# XdhC and CoxI family protein from *Salinicoccus alkaliphilus*: mutational notes on a 64-residue minibinder

Y25 of the target is the landmark of this site: an aromatic helix residue beside the greasy side chains of I28, V40 and V122, with the acid E120 and the bases K32 and K57 close by. A second greasy area is formed by the target's I8, I10, L18 and L22. Basic residues (R7, K11, K19, K45, R53) are scattered around both. The target is the XdhC and CoxI family protein from *Salinicoccus alkaliphilus*, possibly one domain of it.

Target sequence: MGLLRGRITIKETGVILLKENLKVYEAIAEAKESGKRAAVATVIKVIGSSYRREGAKMFVDETERNIGLISGGCLESDVAEEAKAVIKSGKPFTKFYDLDEDYVWGLGLGCPGKVMVYIERVS

The starting minibinder is helical. Its Y50 and Y54 faced the Y25 area, while its F60, V63 and V64 lay near I8.

Starting design: MTLEEAVMIVVGGPSEEFDEAMETLEEKLADEPDLIDRIKEGIKNAEDKYDAGYKAAKAFEEVV

In silico complex, binder last:
């Protein structure tokens, strides 16, 4: 138990995101120390509704271990696939996902919103 | 921008809204100067943008 001051109140969903980002940051450090290649995907823009907001991160390493969520399940497989390509090329990649259109046309995983994801190699 | 939004931007690492988020934190947490100083010092000394996010998140973890 730290010295809990109770001076800053944020929603439980925000506390969860903060703690998930801490795990991602720790994974980045571990990958650098062990010489393991990795990338991080970051939600950089959200238009409309979303399960995760700007700043959400997903860590992906070369063994396909994933830490963190960027969409509550809808995008993680596709983003992990893009992250593997980023690890190989070393070139950052930005991808726009229009989940509203997928949701409306019945293509989707039931996720609303439009999300821009930035993926870069970190190790 | 709300306090929660600013916190999430600052702990999220790279963002075009980072400067605006920091201004919001300074305004809305004016009565927490030790916390603000800790966040600013952590960002200043960070090795990269992810390390800056880490240090900010550690600071907020103690007070949320």
């Amino acid at each position: 138990m730290g010295l809990l001051r109770g001076r800053i109140t944020i929603k439980e969903t925000g506390v969860i995101l903060l703690k998930e980002n801490l795990k991602v940051y720790e994974a980045i450090a571990e990958a650098k120390e062990s010489g393991k290649r990795a990338a991080v995907a970051t939600v950089i823009k959200v238009i409309g509704s979303s399960y995760r907001r700007e700043g959400a991160k997903m860590f992906v390493d070369e063994t396909e271990r994933n830490i963190g969520l960027i969409s509550g399940g809808c995008l993680e497989s596709d983003v992990a696939e893009e992250a593997k390509a980023v690890i190989k090329s070393g070139k950052p990649f930005t991808k726009f996902y229009d989940l509203d259109e997928d949701y409306v046309w019945g293509l989707g995983l039931g996720c609303p919103g439009k999300v821009m994801v930035y993926i870069e190699r970190v190790s | 921008m709300t306090l929660e939004e600013a916190v999430m931007i600052v702990v999220g690492g790279p963002s075009e809204e980072f400067d605006e988020a920091m201004e919001t934190l300074e305004e809305k947490l004016a009565d927490e100067p030790d916390l603000i100083d800790r966040i600013k010092e952590g960002i200043k000394n960070a090795e990269d943008k992810y390390d800056a996010g880490y240090k900010a998140a550690k600071a907020f973890e103690e007070v949320v």

All structures, gains, losses and ties below were calculated, not measured. Each mutant was compared with the parent, the best design so far.

## 1. E4->Y/Y50->E

Two positions changed. In the parent, E4 on the first helix lay against the target's I10 and K11 and hydrogen-bonded through its side chain to the K11 backbone. Y50, on the last helix, covered Y25, I28, V40, E120 and V122 and hydrogen-bonded to E120.

The mutant showed a predicted loss, and the parent was kept. Y4 had moved to the target's G14. E50 formed a salt bridge with K32 but sat near E120, and it kept only I28 and V122 of the greasy patch. Repulsion between the two acids may have contributed, though the mutations were not separated.

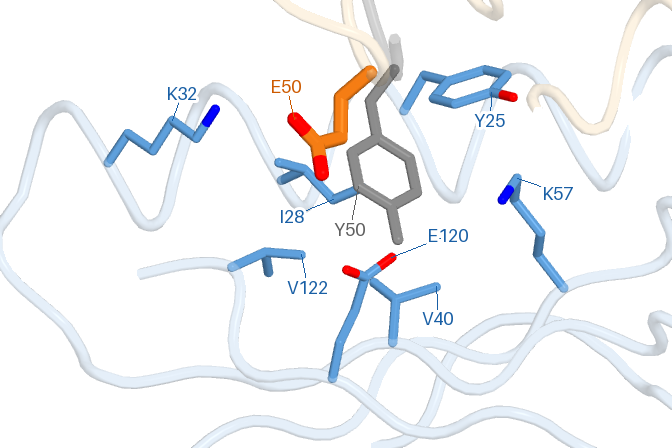
Close-up of Y50->E, with the old side chain gray, the new one orange and target residues, including Y25, K32 and E120, blue. In every panel, a dashed line is a polar contact in that particular model; a bond that most other predictions lack is treated as absent in the text.

## 2. Y54->H/V64->W

Y54 rested on the target's L22 and Y25; V64, at the binder's tail, rested on I8 and I10.

Predicted binding was greatly reduced, so the parent stayed. H54 kept Y25 but not L22, and W64 met I10 and K11 instead of I8. The whole pose shifted, and E4 gave up its hydrogen bond to the K11 backbone. A bulky indole at the tail may have been hard to accommodate, but the pair leaves the blame open.

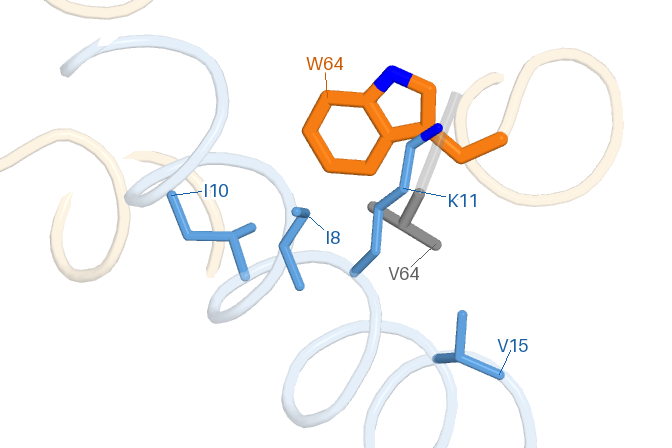
Close-up of V64->W near the target's I8, I10, K11 and V15.

## 3. E4->Y/F60->A

This mutant again replaced E4, with its contacts to I10 and K11, and also F60, whose ring lay on the target's I8.

It was strongly disfavored by the calculation and was not adopted. The model placed neither new residue with confidence, so its contacts cannot be interpreted. Removal of an aromatic ring from a greasy area is a plausible factor, as is the loss of the acid at position 4.

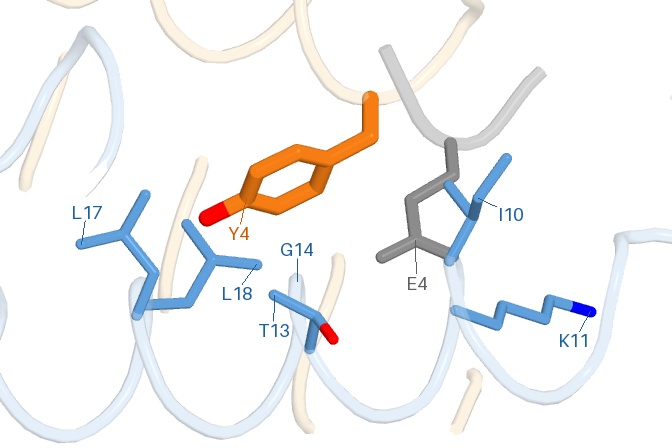
Close-up of E4->Y near the target's I10, K11, G14 and L17.

## 4. Y50->H

Position 50 was changed alone. Its tyrosine still covered Y25, I28, V40, E120 and V122, with a hydrogen bond to E120.

The calculation favored this mutant, a predicted gain, and H50 was carried into the parent. The smaller ring kept Y25, I28 and V122 but gave up V40 and E120. Elsewhere, the binder's L3 reached I10 and V11 reached L18, while M8 left G14. The contacts do not clearly explain the gain; they show only that the full reach of tyrosine was not required.

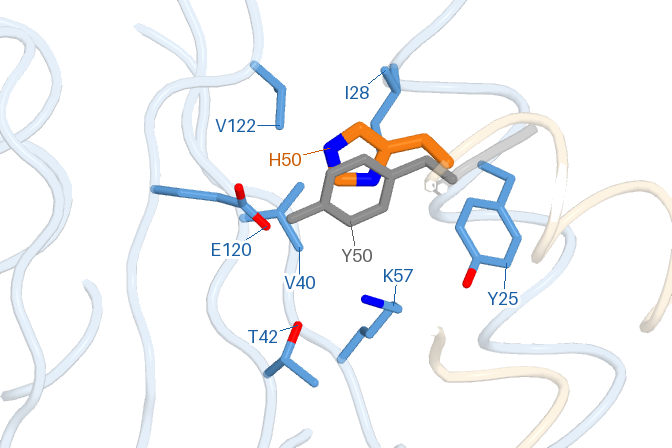
Close-up of Y50->H near the target's Y25, I28, V40, E120 and V122.

## 5. E17->D/D48->Y

Both parent residues were loop acids. E17 formed a salt bridge with the target's K45, though it also sat near the like-charged E54; D48 formed one with K32.

A predicted loss followed, and neither mutation was kept. D17 had no lasting contact with the target. Y48 lay against K32 without a charge to pair with it. H50 did gain a hydrogen bond to E120, but the loss of two salt bridges probably weighed more.

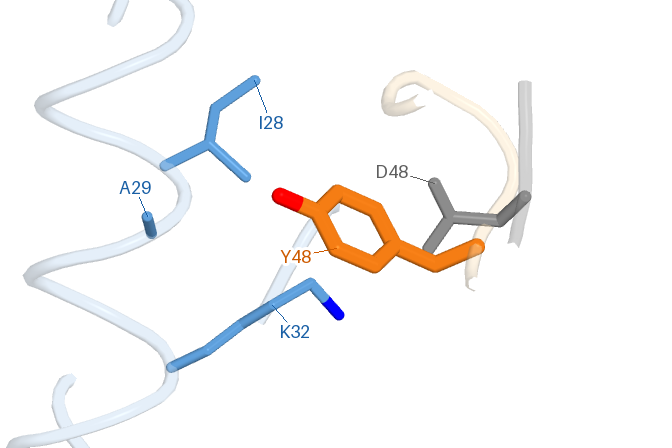
Close-up of D48->Y near the target's I28, A29 and K32.

## 6. P14->L/V63->A

P14, in a loop, had no lasting contact with the target. V63, near the tail, paired through its backbone with the target's G6, R7 and I8, and its side chain touched R7 and I8.

Predicted binding was improved, and both mutations entered the parent. L14 now covered I44, E54 and G55. A63 kept all the backbone hydrogen bonds and touched L4 and I8. New greasy contact from L14 is a reasonable explanation, but the two contributions were not separated.

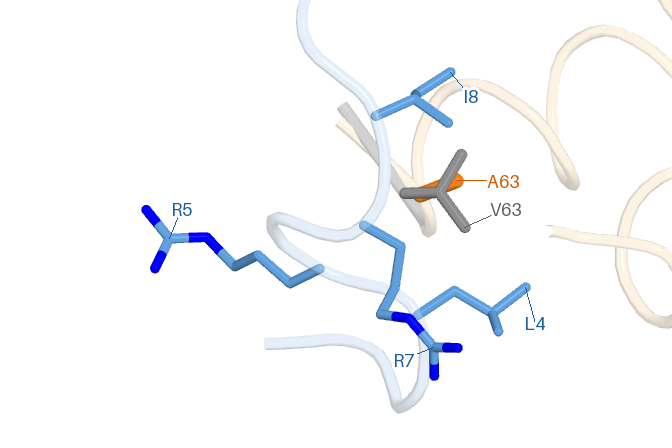
Close-up of V63->A near the target's L4, R5, R7 and I8.

## 7. L35->Y/V64->Y

L35 sat on the target's I8. V64 touched I8 and I10, and its backbone paired with G6.

The result was a large predicted loss, and the parent stood. Y35 still met I8, but Y64 moved to I10 and V15, and its backbone bonded to R5 instead. Nearby, E62 lost its backbone pairing with R5, A63 lost its own with G6, and F60 left I8. The added bulk probably disturbed the pairing at the tail.

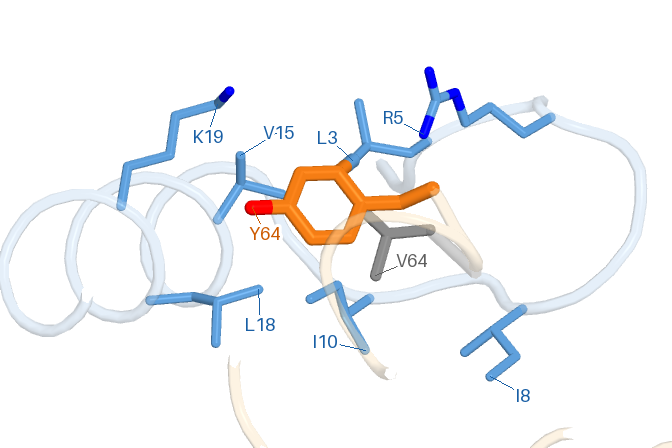
Close-up of V64->Y near the target's R5, I8, I10 and V15.

## 8. G53->I

G53, on the last helix, only just approached the target's Y25.

This single mutation was disfavored by the calculation, and glycine was retained. I53 did gain contact with Y25, but L35 and F60 both lost I8, and L3 moved from I10 to I8. A likely reading is that the extra bulk cost more nearby than it earned on Y25.

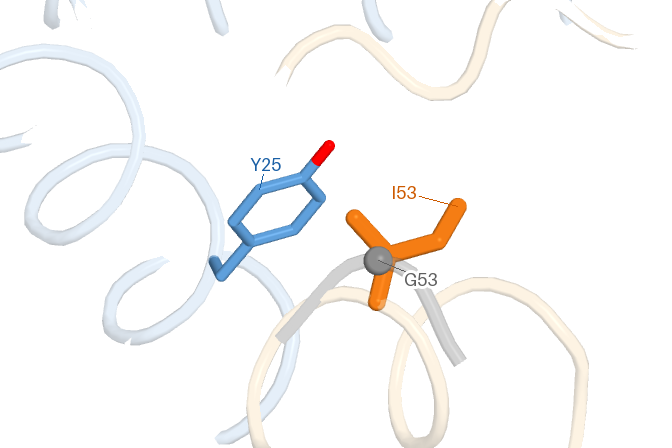
Close-up of G53->I near the target's Y25.

## 9. L14->A/H50->L

L14 covered I44, E54 and G55 of the target, and H50 covered Y25, I28 and V122.

Predicted binding was essentially unchanged, and the parent was kept. A14 made only slight contact with I44, while L50 held Y25 and V122. The binder's D48 and K49 lost their salt bridges with K32 and E120, but E16 gained one with K45. Gains and losses may have offset each other, so the tie says little about either position alone.

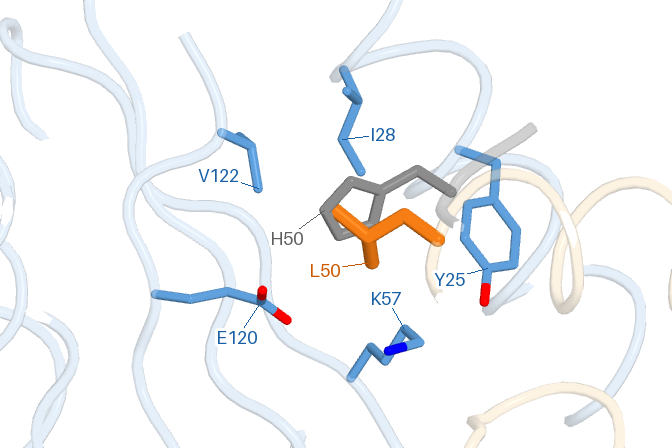
Close-up of H50->L near the target's Y25, I28, E120 and V122.

## 10. E4->D/E61->D

Both mutations shortened an acid by one carbon. E4 touched the target's I10 and hydrogen-bonded to the K11 backbone; E61 lay against L22.

The mutant gave a predicted gain and became the parent. D4 kept the hydrogen bond and touched both I10 and K11. D61 kept L22 and formed a salt bridge with K19. L14 exchanged E54 and G55 for T42 and Y118, and E16 paired with K45. The added charge pairs plausibly helped, with no way to rank the two mutations.

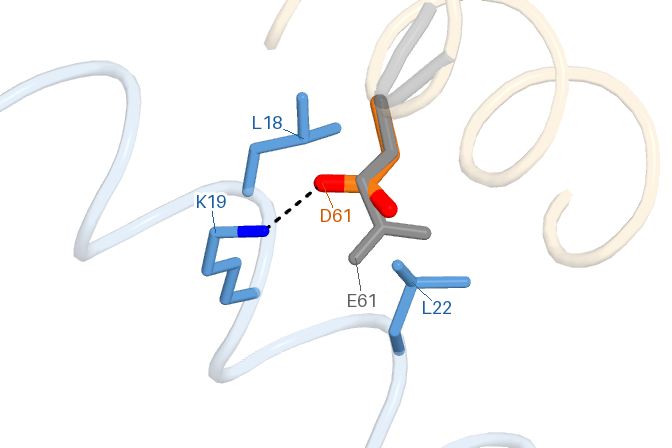
Close-up of E61->D near the target's L18, K19 and L22.

## 11. L14->V/D48->L

L14 now covered the target's T42, I44 and Y118, and D48 held its salt bridge with K32.

Predicted binding fell sharply, and the parent was unchanged. The binder adopted a different pose, in which V14 had no lasting contact and L48 lay against K57 and E120. Leucine cannot replace the charge pairing with K32, a likely part of the loss.

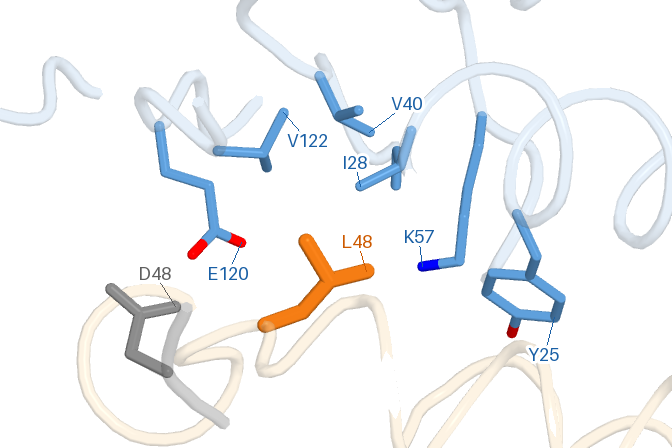
Close-up of D48->L, the old binder laid onto the new pose, near the target's Y25, K57 and E120.

## 12. L3->S/F60->L

L3 touched the target's I10, and F60 spanned I8 and L18.

The calculation strongly disfavored this mutant, which was dropped. S3 came only marginally near T9, and L60 kept L18 but not I8. L14 also left T42 and Y118, and E16 lost K45. Reduced greasy contact is the likely common thread, though the two mutations cannot be told apart.

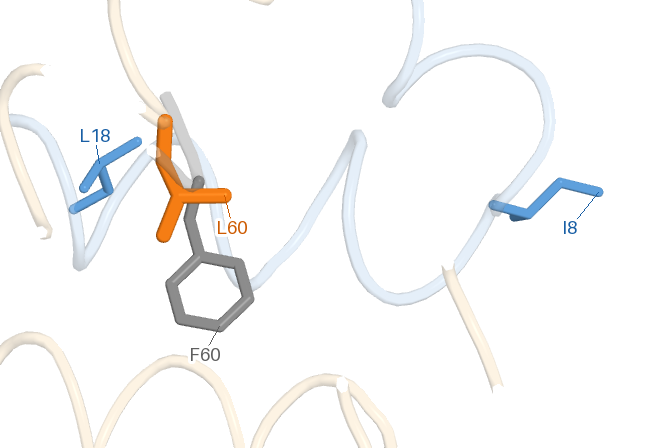
Close-up of F60->L near the target's I8 and L18.

## 13. M8->W

M8, on the first helix, sat on the target's L17.

This one mutation brought a large predicted loss, and methionine stayed. W8 actually touched more of the target: L17, N21, R53, G55 and A56, plus a side-chain hydrogen bond to the E54 backbone. Yet E5 lost its salt bridge with R53, E16 lost K45, and L14 lost Y118. The large ring probably won its contacts at its neighbors' expense.

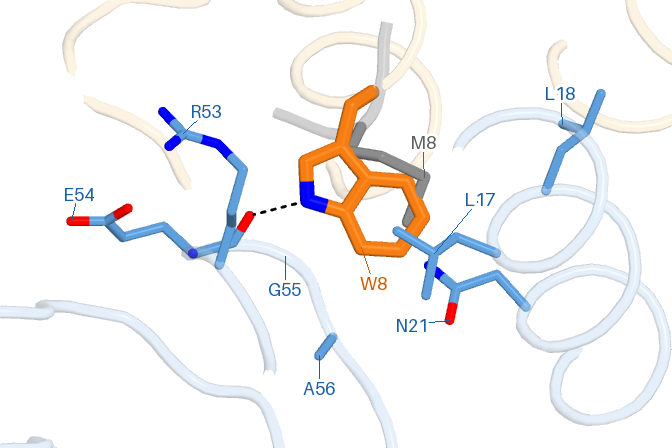
Close-up of M8->W near the target's L17, N21, R53, E54 and G55.

## 14. A63->S

A63 touched the target's L4 and I8 while its backbone paired with G6, R7 and I8.

Predicted binding was unchanged, and alanine was retained. S63 kept every backbone hydrogen bond and the contact with I8, losing only L4. Two small side chains that leave the pairing intact would be expected to behave alike.

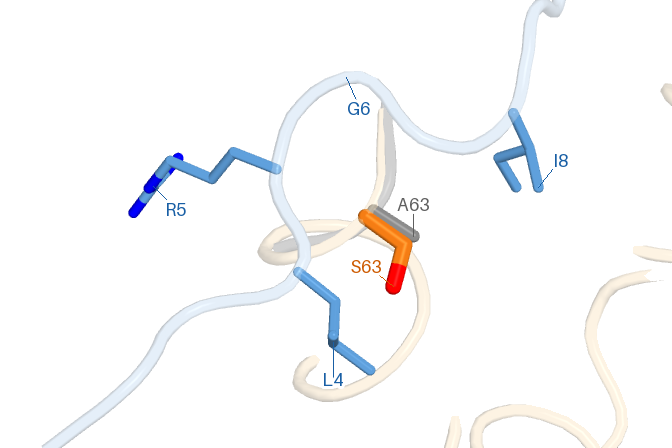
Close-up of A63->S near the target's L4, R5, G6 and I8.

## 15. A57->Q/E62->Y

A57 lay on the target's L22, and E62 paired with R5 through its backbone.

Predicted binding was much reduced, and the parent was kept. Q57 reached both L18 and L22, but Y62 had no lasting contact. The pose shifted: D4 lost I10 and its hydrogen bond to the K11 backbone, and E5 lost R53. Loss of the tail pairing is one likely cause, although Q57 cannot be excluded.

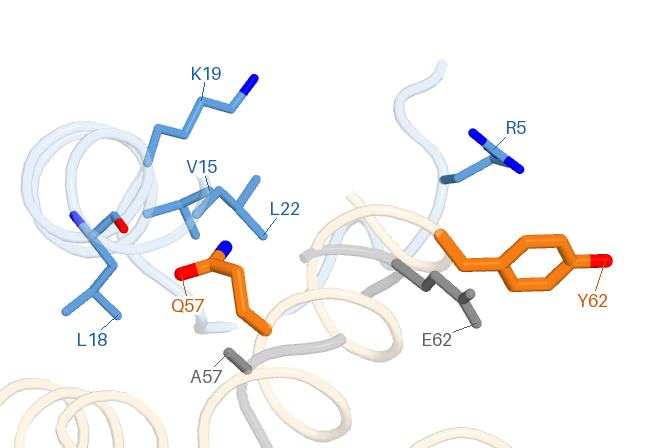
Close-up of A57->Q and E62->Y near the target's R5, L18, K19 and L22.

## 16. L29->F

L29, on the second helix, touched the target's I8.

The larger side chain gave a predicted loss and was not adopted. F29 still met I8, so the damage appeared elsewhere: D4 lost I10 and the K11 backbone, and E5 lost R53. The ring may have been too bulky for its surroundings.

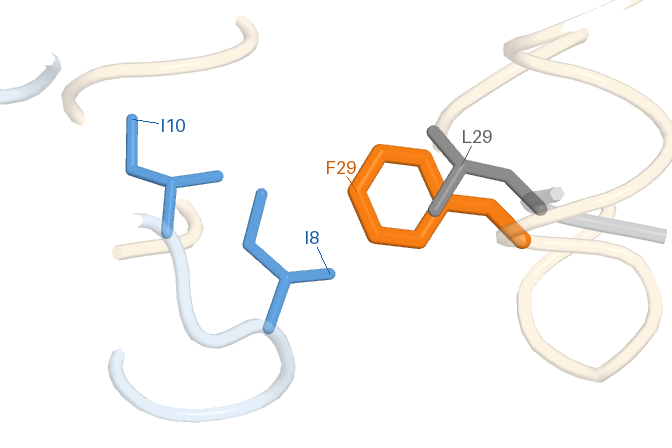
Close-up of L29->F near the target's I8 and I10.

## 17. D48->W/G53->W

D48 paired with the target's K32, and G53 only just approached Y25.

A large predicted loss resulted, and the parent remained. In a different pose, W48 spread over Y25, I28, V40, K57, E120 and V122, while W53 met I44 and G55. Broad aromatic contact did not make up for the changed binding arrangement; two added indoles probably forced that change.

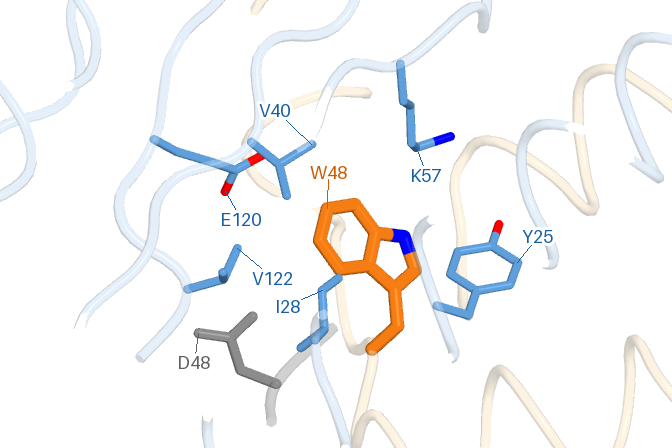
Close-up of D48->W, the old binder laid onto the new pose, near the target's Y25, I28, V40 and E120.

## 18. S15->Y

S15, in the loop after L14, made only faint contact with the target's I44 and E54.

Predicted binding was reduced, and serine was kept. Y15 had no lasting contact of its own, while L14 lost T42 and Y118 and E5 lost R53. The bulky ring likely disturbed the loop that positions L14.

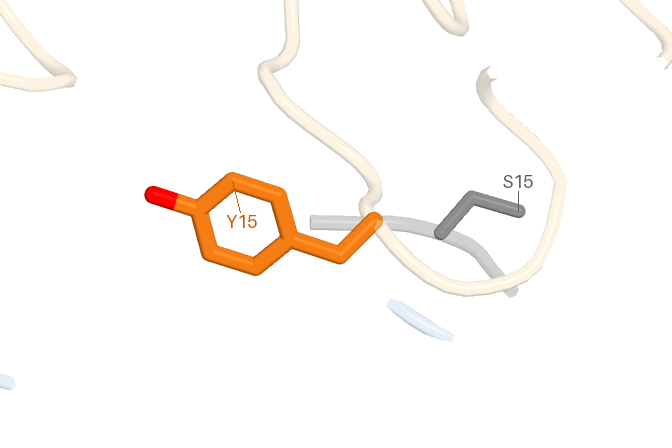
Close-up of S15->Y, the old binder laid onto the new pose, with no target residue close enough to be drawn.

## 19. E17->Y/F60->L

E17 sat near the like-charged E54 of the target, and F60 spanned I8 and L18.

The pair was disfavored by the calculation, and neither mutation was carried forward. Y17 came only marginally near K45, and L60 again kept L18 without I8. E5 lost R53, and L14 exchanged T42 and Y118 for E54 and G55. The shorter reach of leucine at position 60 may have contributed.

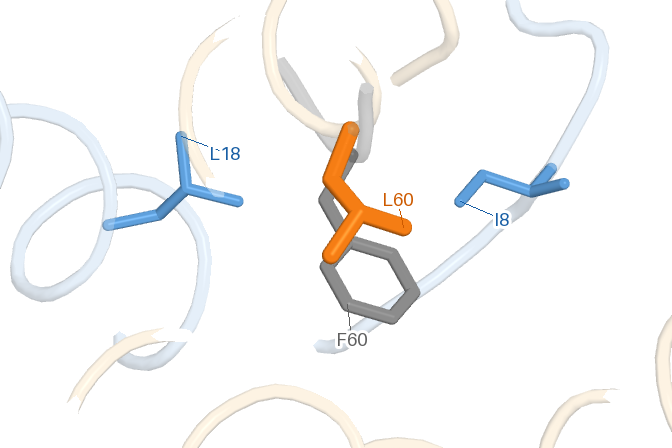
Close-up of F60->L near the target's I8 and L18.

## Final design

The best design was the parent established by E4->D/E61->D, which also carried Y50->H, P14->L and V63->A. Its predicted gain over the starting design was large.

Final design: MTLDEAVMIVVGGLSEEFDEAMETLEEKLADEPDLIDRIKEGIKNAEDKHDAGYKAAKAFDEAV

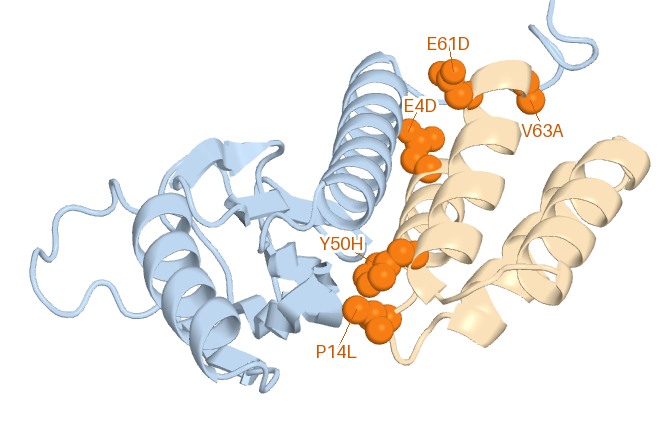
The whole final complex, target pale blue and binder pale orange, with side chains that differ from the start shown as orange spheres.

## What this target wants from a binder

The predictions favor a middle-sized side chain at position 50, over Y25, I28 and V122. Histidine did better than tyrosine there, leucine tied when paired with L14->A, and glutamate, also in a pair, came with a loss beside E120.

Around I8, I10, L18 and L22, they favor keeping L3, L29, L35, F60 and V64. Larger rings at 29 alone, and at 35 and 64 in pairs, accompanied losses, as did every smaller replacement of F60, always in pairs. At 63, a small residue suits the backbone pairing with G6, R7 and I8.

Acids match the target's scattered bases: D48 with K32, D61 with K19, E16 with K45, E5 with R53. D4 instead serves the K11 backbone. All replacements of D48 did worse, though each had a partner mutation. Leucine at 14 offers greasy contact near I44, but its own share remains uncertain.

What the predictions most consistently advise against is bulk at tight positions. Isoleucine at 53, tryptophan at 8 and tyrosine at 15 each failed to improve predicted binding when tested alone. New contacts counted for little when they displaced the salt bridges and backbone pairing already in place.